# Fitting a minibinder to RelE

How can a small protein cover greasy side chains while also accommodating the charges around them? This site on the addiction module toxin RelE from Rubrivirga poses that problem. The target's F10 and W11 lie on a strand, while its helices present L18 and F31 among R15, R19, R26 and D34.

Target sequence: MSDSRKPLDFWADAREVLRGCPAPVRQRVGFALDEAQRGKTSGSAKPRNDVGKGVYAITTDRDSETYRTFYVARFAEAVYCFYVVHKKATTGKALPERQKKLAAARYREIVEWRASEGLR

Starting binder, 66 residues: MPSDKFERAVREYKEELKNDPDESPNEAADKLLAFLREGVRQGLITEDEAYAIYGDFLLDISPDRR

A model of the two together, with the target as the first chain:
Amino acid sequence: MSDSRKPLDFWADAREVLRGCPAPVRQRVGFALDEAQRGKTSGSAKPRNDVGKGVYAITTDRDSETYRTFYVARFAEAVYCFYVVHKKATTGKALPERQKKLAAARYREIVEWRASEGLR
Amino acid sequence: MPSDKFERAVREYKEELKNDPDESPNEAADKLLAFLREGVRQGLITEDEAYAIYGDFLLDISPDRR
Repeated sequence: MSDSRKPLDFWADAREVLRGCPAPVRQRVGFALDEAQRGKTSGSAKPRNDVGKGVYAITTDRDSETYRTFYVARFAEAVYCFYVVHKKATTGKALPERQKKLAAARYREIVEWRASEGLR
Repeated sequence: MPSDKFERAVREYKEELKNDPDESPNEAADKLLAFLREGVRQGLITEDEAYAIYGDFLLDISPDRR
């Protein structure tokens, strides 16, 4: 049978960070990534073009904590899940711009790596 | 919660799928989902529990690129 889903690949430490998240967070993220593999967009995922073209962030709220999981779905060969951040709402001046910069840096790593491999 | 017997069967099947060199991650995930959906039909597990197990398996079986 033809596989109608794109492969899912993890970049950097994203899978290990997800494995450290509470089970409800991992389960919501797994569902959202499965939908992305099928060409769909989960209701918990929002576009993040400020991070990179085709980037989405899955937001999972639980007990006043927010987890954001970044993935890019526009590439033909795979969905790449590349950055997971845990935002405790009480961190005050947590650095949303810092988190965006880190996500964007990882997105650029993927783009540069794909170019070095001859992927378009 | 799943019965002890069904829970053990799920764990065993996950290991079988993970260790099968002929199974791509997508194929393994589809087979596990089908197995879990049959458990739901038989009343051994709820749909929510099935999807929770499936989501964790998908994260576990997917490869790291870099």

All structures and binding effects here are computed predictions, not laboratory measurements. Each trial makes replacements in the binder and compares the result with the parent sequence, the best design up to that point.

## 1. G55L+R65K

G55, in the binder's third helix, grazes target G30. In the tail, R65 salt-bridges target D9 and rests against W11, Y80 and W113. What would you expect from G55L+R65K?

Expect stronger binding, the prediction says, so both replacements carry forward. L55 packs against target L18, R26, V29 and G30, while K65 keeps the salt bridge but leaves those three aromatics. Leucine plausibly fills space that glycine left empty, though neither replacement is tried alone.

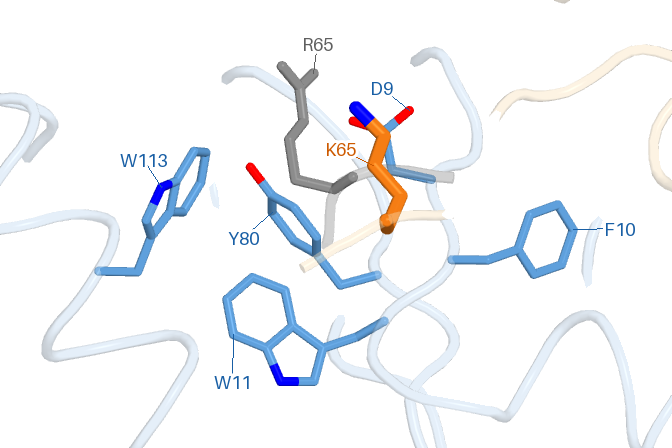
R65K near target D9, F10, W11, Y80 and W113, with the old side chain gray, the new one orange and target residues blue. Only one of the repeated predictions is pictured each time, with dashes for its possible hydrogen bonds; a bond that most other predictions lack is treated as absent in the text.

## 2. L59R

Binder L59, in the third helix, nestles among target F10, R15, L18 and R19. Does L59R enhance affinity?

No, predicted affinity is greatly diminished, and no reliable binding arrangement emerges. Arginine probably fits poorly because it brings a long, positive side chain to a greasy patch flanked by arginines.

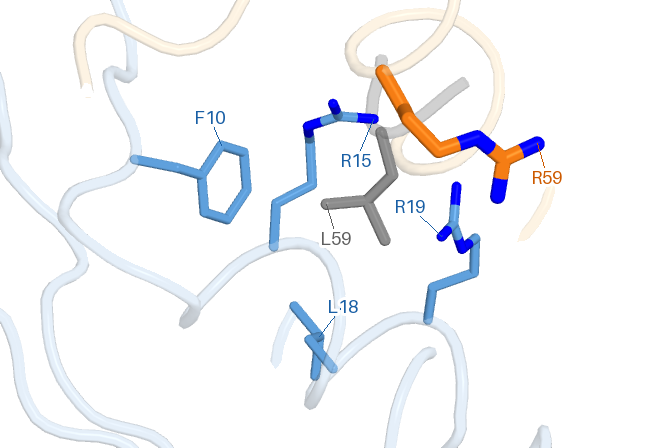
L59R with target F10, R15, L18 and R19.

## 3. L59I

The same leucine also hydrogen-bonds to target R15 through its backbone. Would L59I be preferred over the parent sequence?

Yes, it is predicted to bind better, and it is kept. I59 preserves the packing and adds a backbone hydrogen bond to target R19, although binder D60 loses one to R15. Isoleucine's earlier branching may suit this patch without changing size or greasiness.

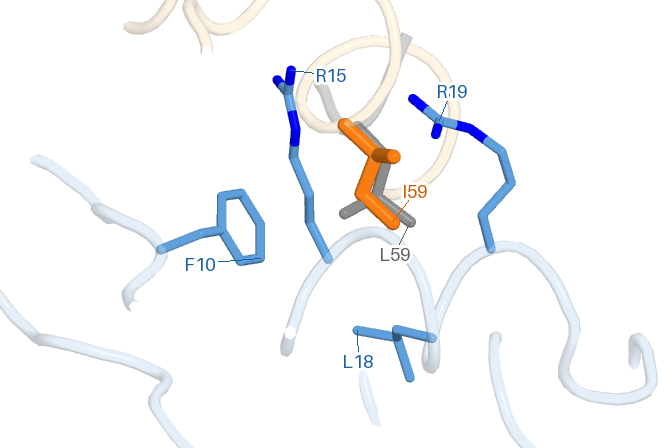
L59I among target F10, R15, L18 and R19.

## 4. N26E+R66K

N26, in the binder's second helix, touches target P7 and hydrogen-bonds to L8's backbone. Terminal R66 lies against target W11 and W113, with a backbone bond to A12. Should N26E+R66K be avoided?

Yes, predicted binding drops sharply. E26 retains only target P7, and K66 only W11. Glutamate cannot donate a hydrogen bond as asparagine does, which may matter, but either replacement could be responsible.

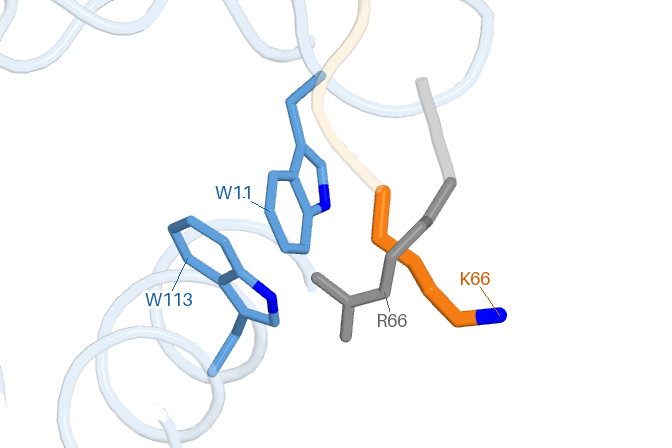
R66K beside target W11 and W113.

## 5. N26Y+S62Q

Binder N26 still holds target P7 and L8, while tail residue S62 bonds to target R15 through its backbone. Does N26Y+S62Q retain, exceed or fall short of the parent sequence's binding?

It falls far short in the prediction, with no trustworthy complex to inspect. Both side chains grow, so crowding at either position is possible.

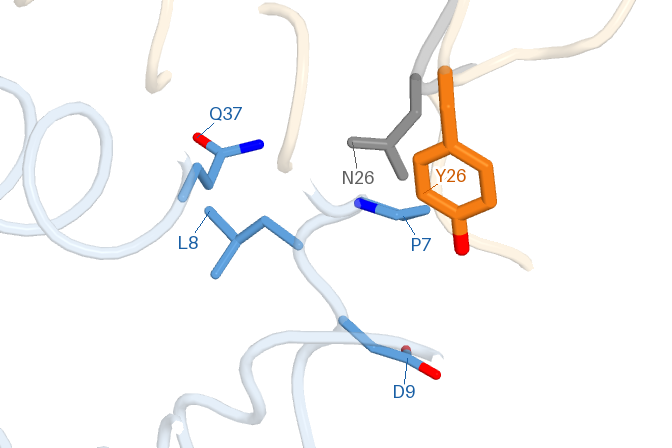
N26Y near target P7, L8, D9 and Q37.

## 6. D30A

Binder D30, in the second helix, forms a salt bridge with target R5. Is D30A at least as good as the parent sequence?

Yes, its predicted binding surpasses the parent's, and it carries forward. A30 hardly reaches target R5, but binder N26 gains packing against target L8, and binder R37 no longer sits near the like-charged target R38. These shifts, or alanine's preference for helices, may outweigh the salt bridge.

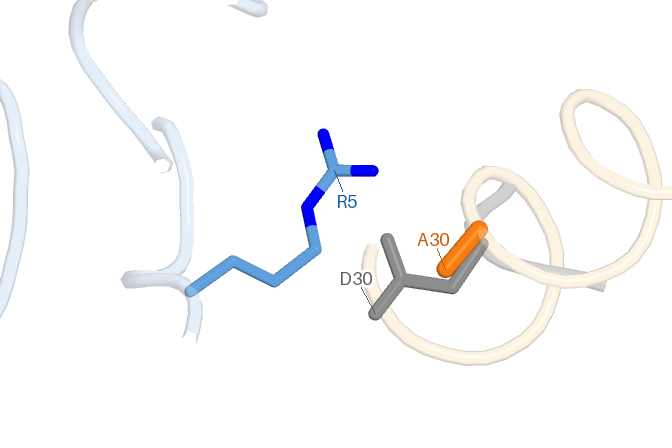
D30A opposite target R5.

## 7. L33H+S62N

L33, in the binder's second helix, brushes target R5 and D34. Binder S62 now touches target F10 as well as bonding to R15. What should we expect from L33H+S62N?

Expect much weaker binding in the model. Yet H33 gains a hydrogen bond to target D34, and N62 adds one to L8's backbone. Polar groups must shed water to make such bonds, and one or both may fail to repay that cost.

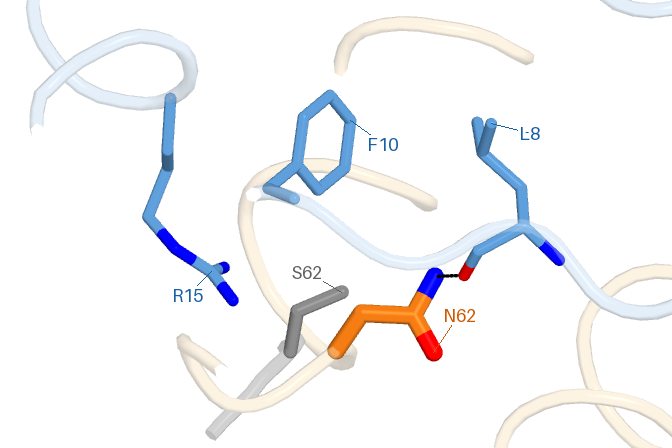
S62N with target L8, F10 and R15.

## 8. Y51H

Y51, in the binder's third helix, covers target G30, F31 and D34 and hydrogen-bonds to D34. Does Y51H show enhanced affinity?

No, predicted affinity is comparable, and tyrosine stays. Histidine reproduces these contacts, suggesting that either ring can supply a flat face and a hydrogen bond.

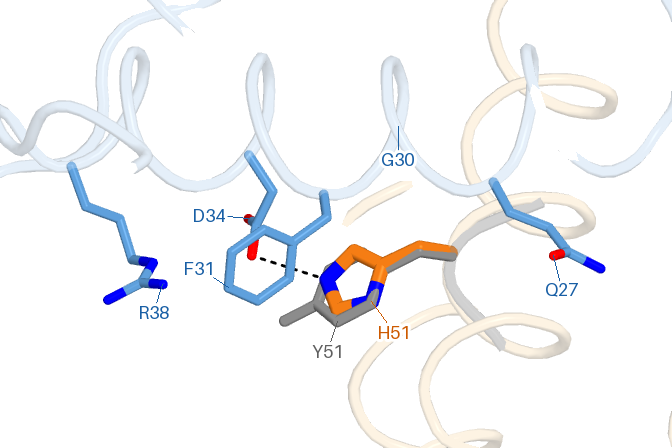
Y51H near target Q27, G30, F31, D34 and R38.

## 9. L33A

Binder L33 has only glancing contact with target R5 and D34. Would L33A be the preferred binder?

No, the parent sequence is predicted to bind better. A33 merely skims target R5, while binder N26 loses its hold on target L8 and binder Y51 loses its bond to target D34. Leucine may support its neighbors in a way that a small or polar residue cannot.

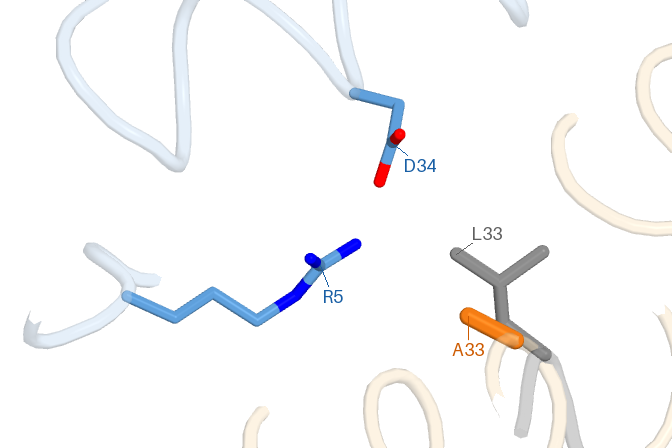
L33A with target R5 and D34.

## 10. I59W

Binder I59 sits against target F10, R15, L18 and R19. Is I59W a replacement to avoid?

Yes, modelled binding drops steeply, and the binder finds no convincing placement. Tryptophan is hydrophobic too, but its double ring is probably too bulky for a space that accepts leucine and isoleucine.

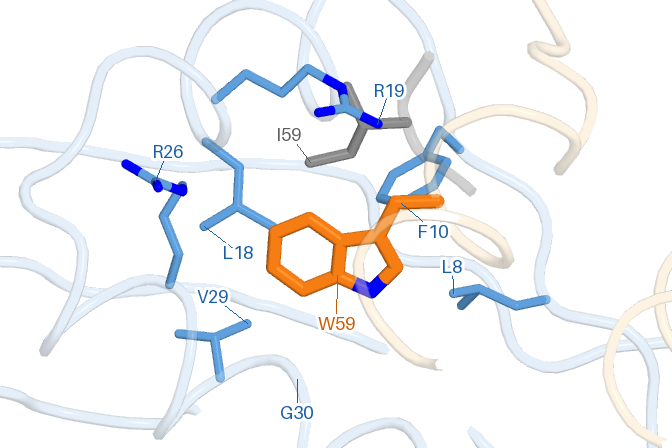
I59W with target L8, F10, L18, R19, R26, V29 and G30.

## 11. D48Y

D48, early in the binder's third helix, rests against target Q27. Does D48Y keep, exceed or fall short of the parent's binding?

It is predicted to fall short. Y48 keeps target Q27 and also reaches F31, so the contacts do not explain the decline.

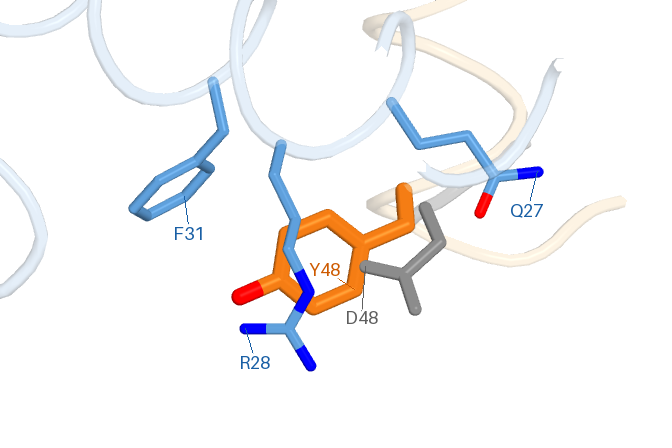
D48Y beside target Q27, R28 and F31.

## 12. Y51D+S62Y

Binder Y51 lies across target G30, F31 and D34, and binder S62 meets target F10 and R15. Does Y51D+S62Y at least match the parent sequence?

No, predicted binding falls far below that bar, without a dependable docked structure. Aspartate would put a negative charge near target D34, and tyrosine might crowd the tail. Either could account for the loss.

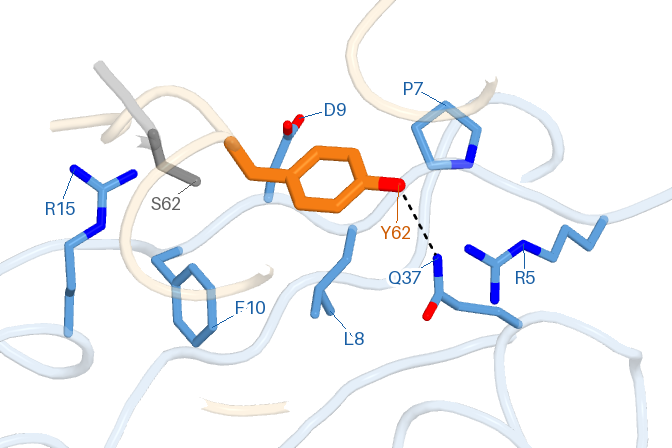
S62Y with target R5, P7, L8, D9, F10, R15 and Q37.

## 13. N26E+I59F

Binder N26 packs against target P7 and L8 and bonds to L8's backbone. Binder I59 occupies the patch around target L18, with backbone bonds to R15 and R19. What would you expect of N26E+I59F?

Much weaker binding is predicted. E26 again loses target L8, while F59 keeps its packing but drops the bond to R19. Both a missing hydrogen-bond donor and an oversized ring fit earlier trials, but their effects cannot be separated.

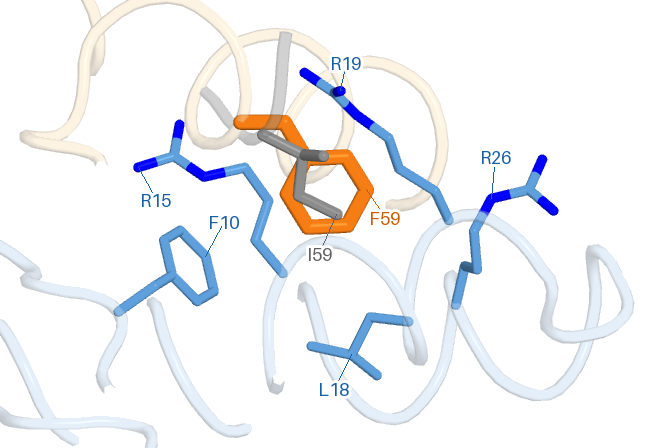
I59F among target F10, R15, L18, R19 and R26.

## 14. D48P+S62V

Binder D48 touches target Q27, and binder S62 contacts target F10 and R15. Does D48P+S62V enhance affinity?

Yes, predicted affinity is enhanced, and both replacements are kept. The new residues keep the same partners, while binder L58 regains target F10 and binder N26 trades packing on target L8 for a hydrogen bond to Q37. Proline may steady the start of the helix, and compact, nonpolar valine may suit F10, though their shares are unknown.

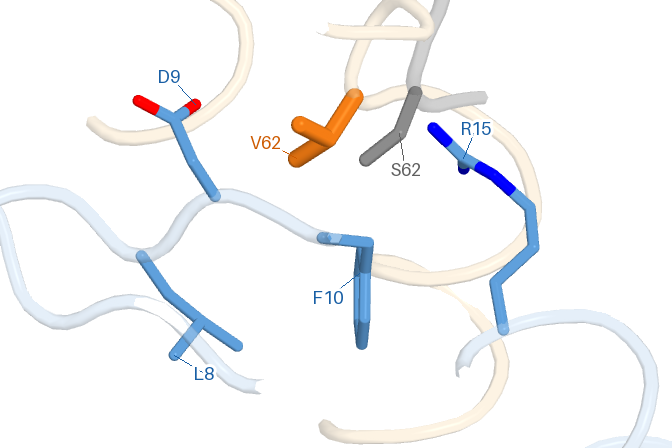
S62V near target L8, D9, F10 and R15.

## 15. A52G+D64A

A52, in the binder's third helix, packs against target R26 and Q27. Tail residue D64 salt-bridges target R15. Would A52G+D64A be preferred over the parent sequence?

Yes, it binds better in the model, and the pair carries forward. G52 scarcely touches its old partners, while A64 exchanges the salt bridge for packing against target F10, which binder I59 now leaves. Smaller side chains may let the binder settle differently, but neither replacement earns the credit alone.

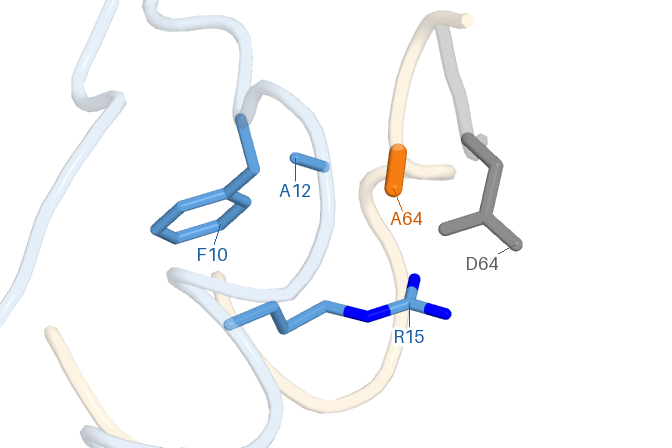
D64A with target F10, A12 and R15.

## 16. F6Y+D60E

F6, in the binder's first helix, makes no lasting target contact, and D60, in the third, just grazes target R19. Should F6Y+D60E be avoided?

Not necessarily: its predicted effect is neutral, and the parent sequence stays. Y6 still lacks a steady partner and E60 only brushes target R15, consistent with conservative changes at peripheral positions.

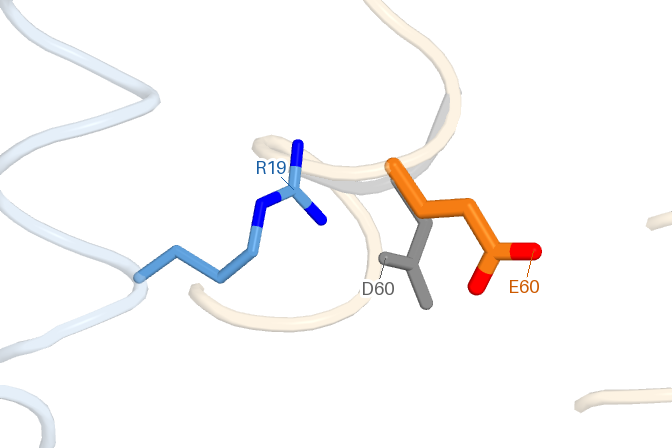
D60E near target R19.

## What this target asks of a binder

The best design comes from trial 15 and combines D30A+D48P+A52G+G55L+L59I+S62V+D64A+R65K. It is predicted to bind far better than the starting binder, through a confidently modelled interface.

Final sequence: MPSDKFERAVREYKEELKNDPDESPNEAAAKLLAFLREGVRQGLITEPEAYGIYLDFLIDIVPAKR

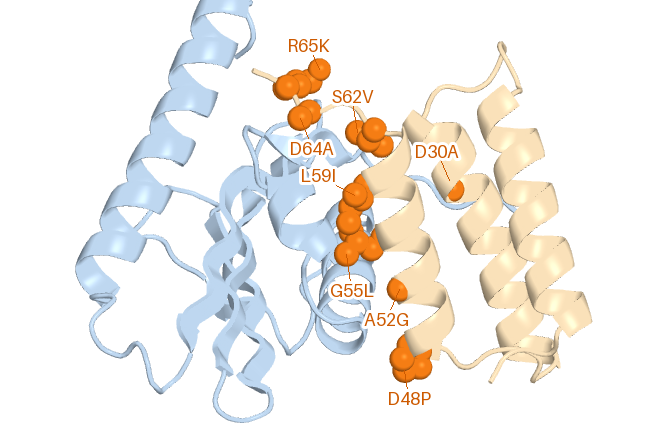
The final complex, with the target pale blue, the binder pale orange and side chains that differ from the start as orange spheres.

The predictions favor medium-sized aliphatic side chains against the target's helices. Binder L55 covers target R26, V29 and G30, and binder I59 meets target R15, L18 and R19. Position 51 accepts tyrosine or histidine against target F31 and D34, and leucine at 33 beats alanine. Binder Y54 hydrogen-bonds to target Q37, and binder D56 pairs with target R26, though neither is varied.

Along the target's strand, the favored design surrounds F10 with nonpolar binder residues L58, V62 and A64. Binder N26 bonds to the backbone of target L8, and the binder's positive tail residues, K65 and R66, pair with target D9 and E109 while lying against W11.

The predictions disfavor arginine or bulky rings at binder position 59 and tyrosine at 48. Replacing N26, or putting glutamine, asparagine or tyrosine at 62, also fares badly, although always alongside another replacement. Extra contacts alone are no guarantee: the favored design gives up the salt bridges at binder positions 30 and 64, while some variants that gain hydrogen bonds are predicted to bind much worse.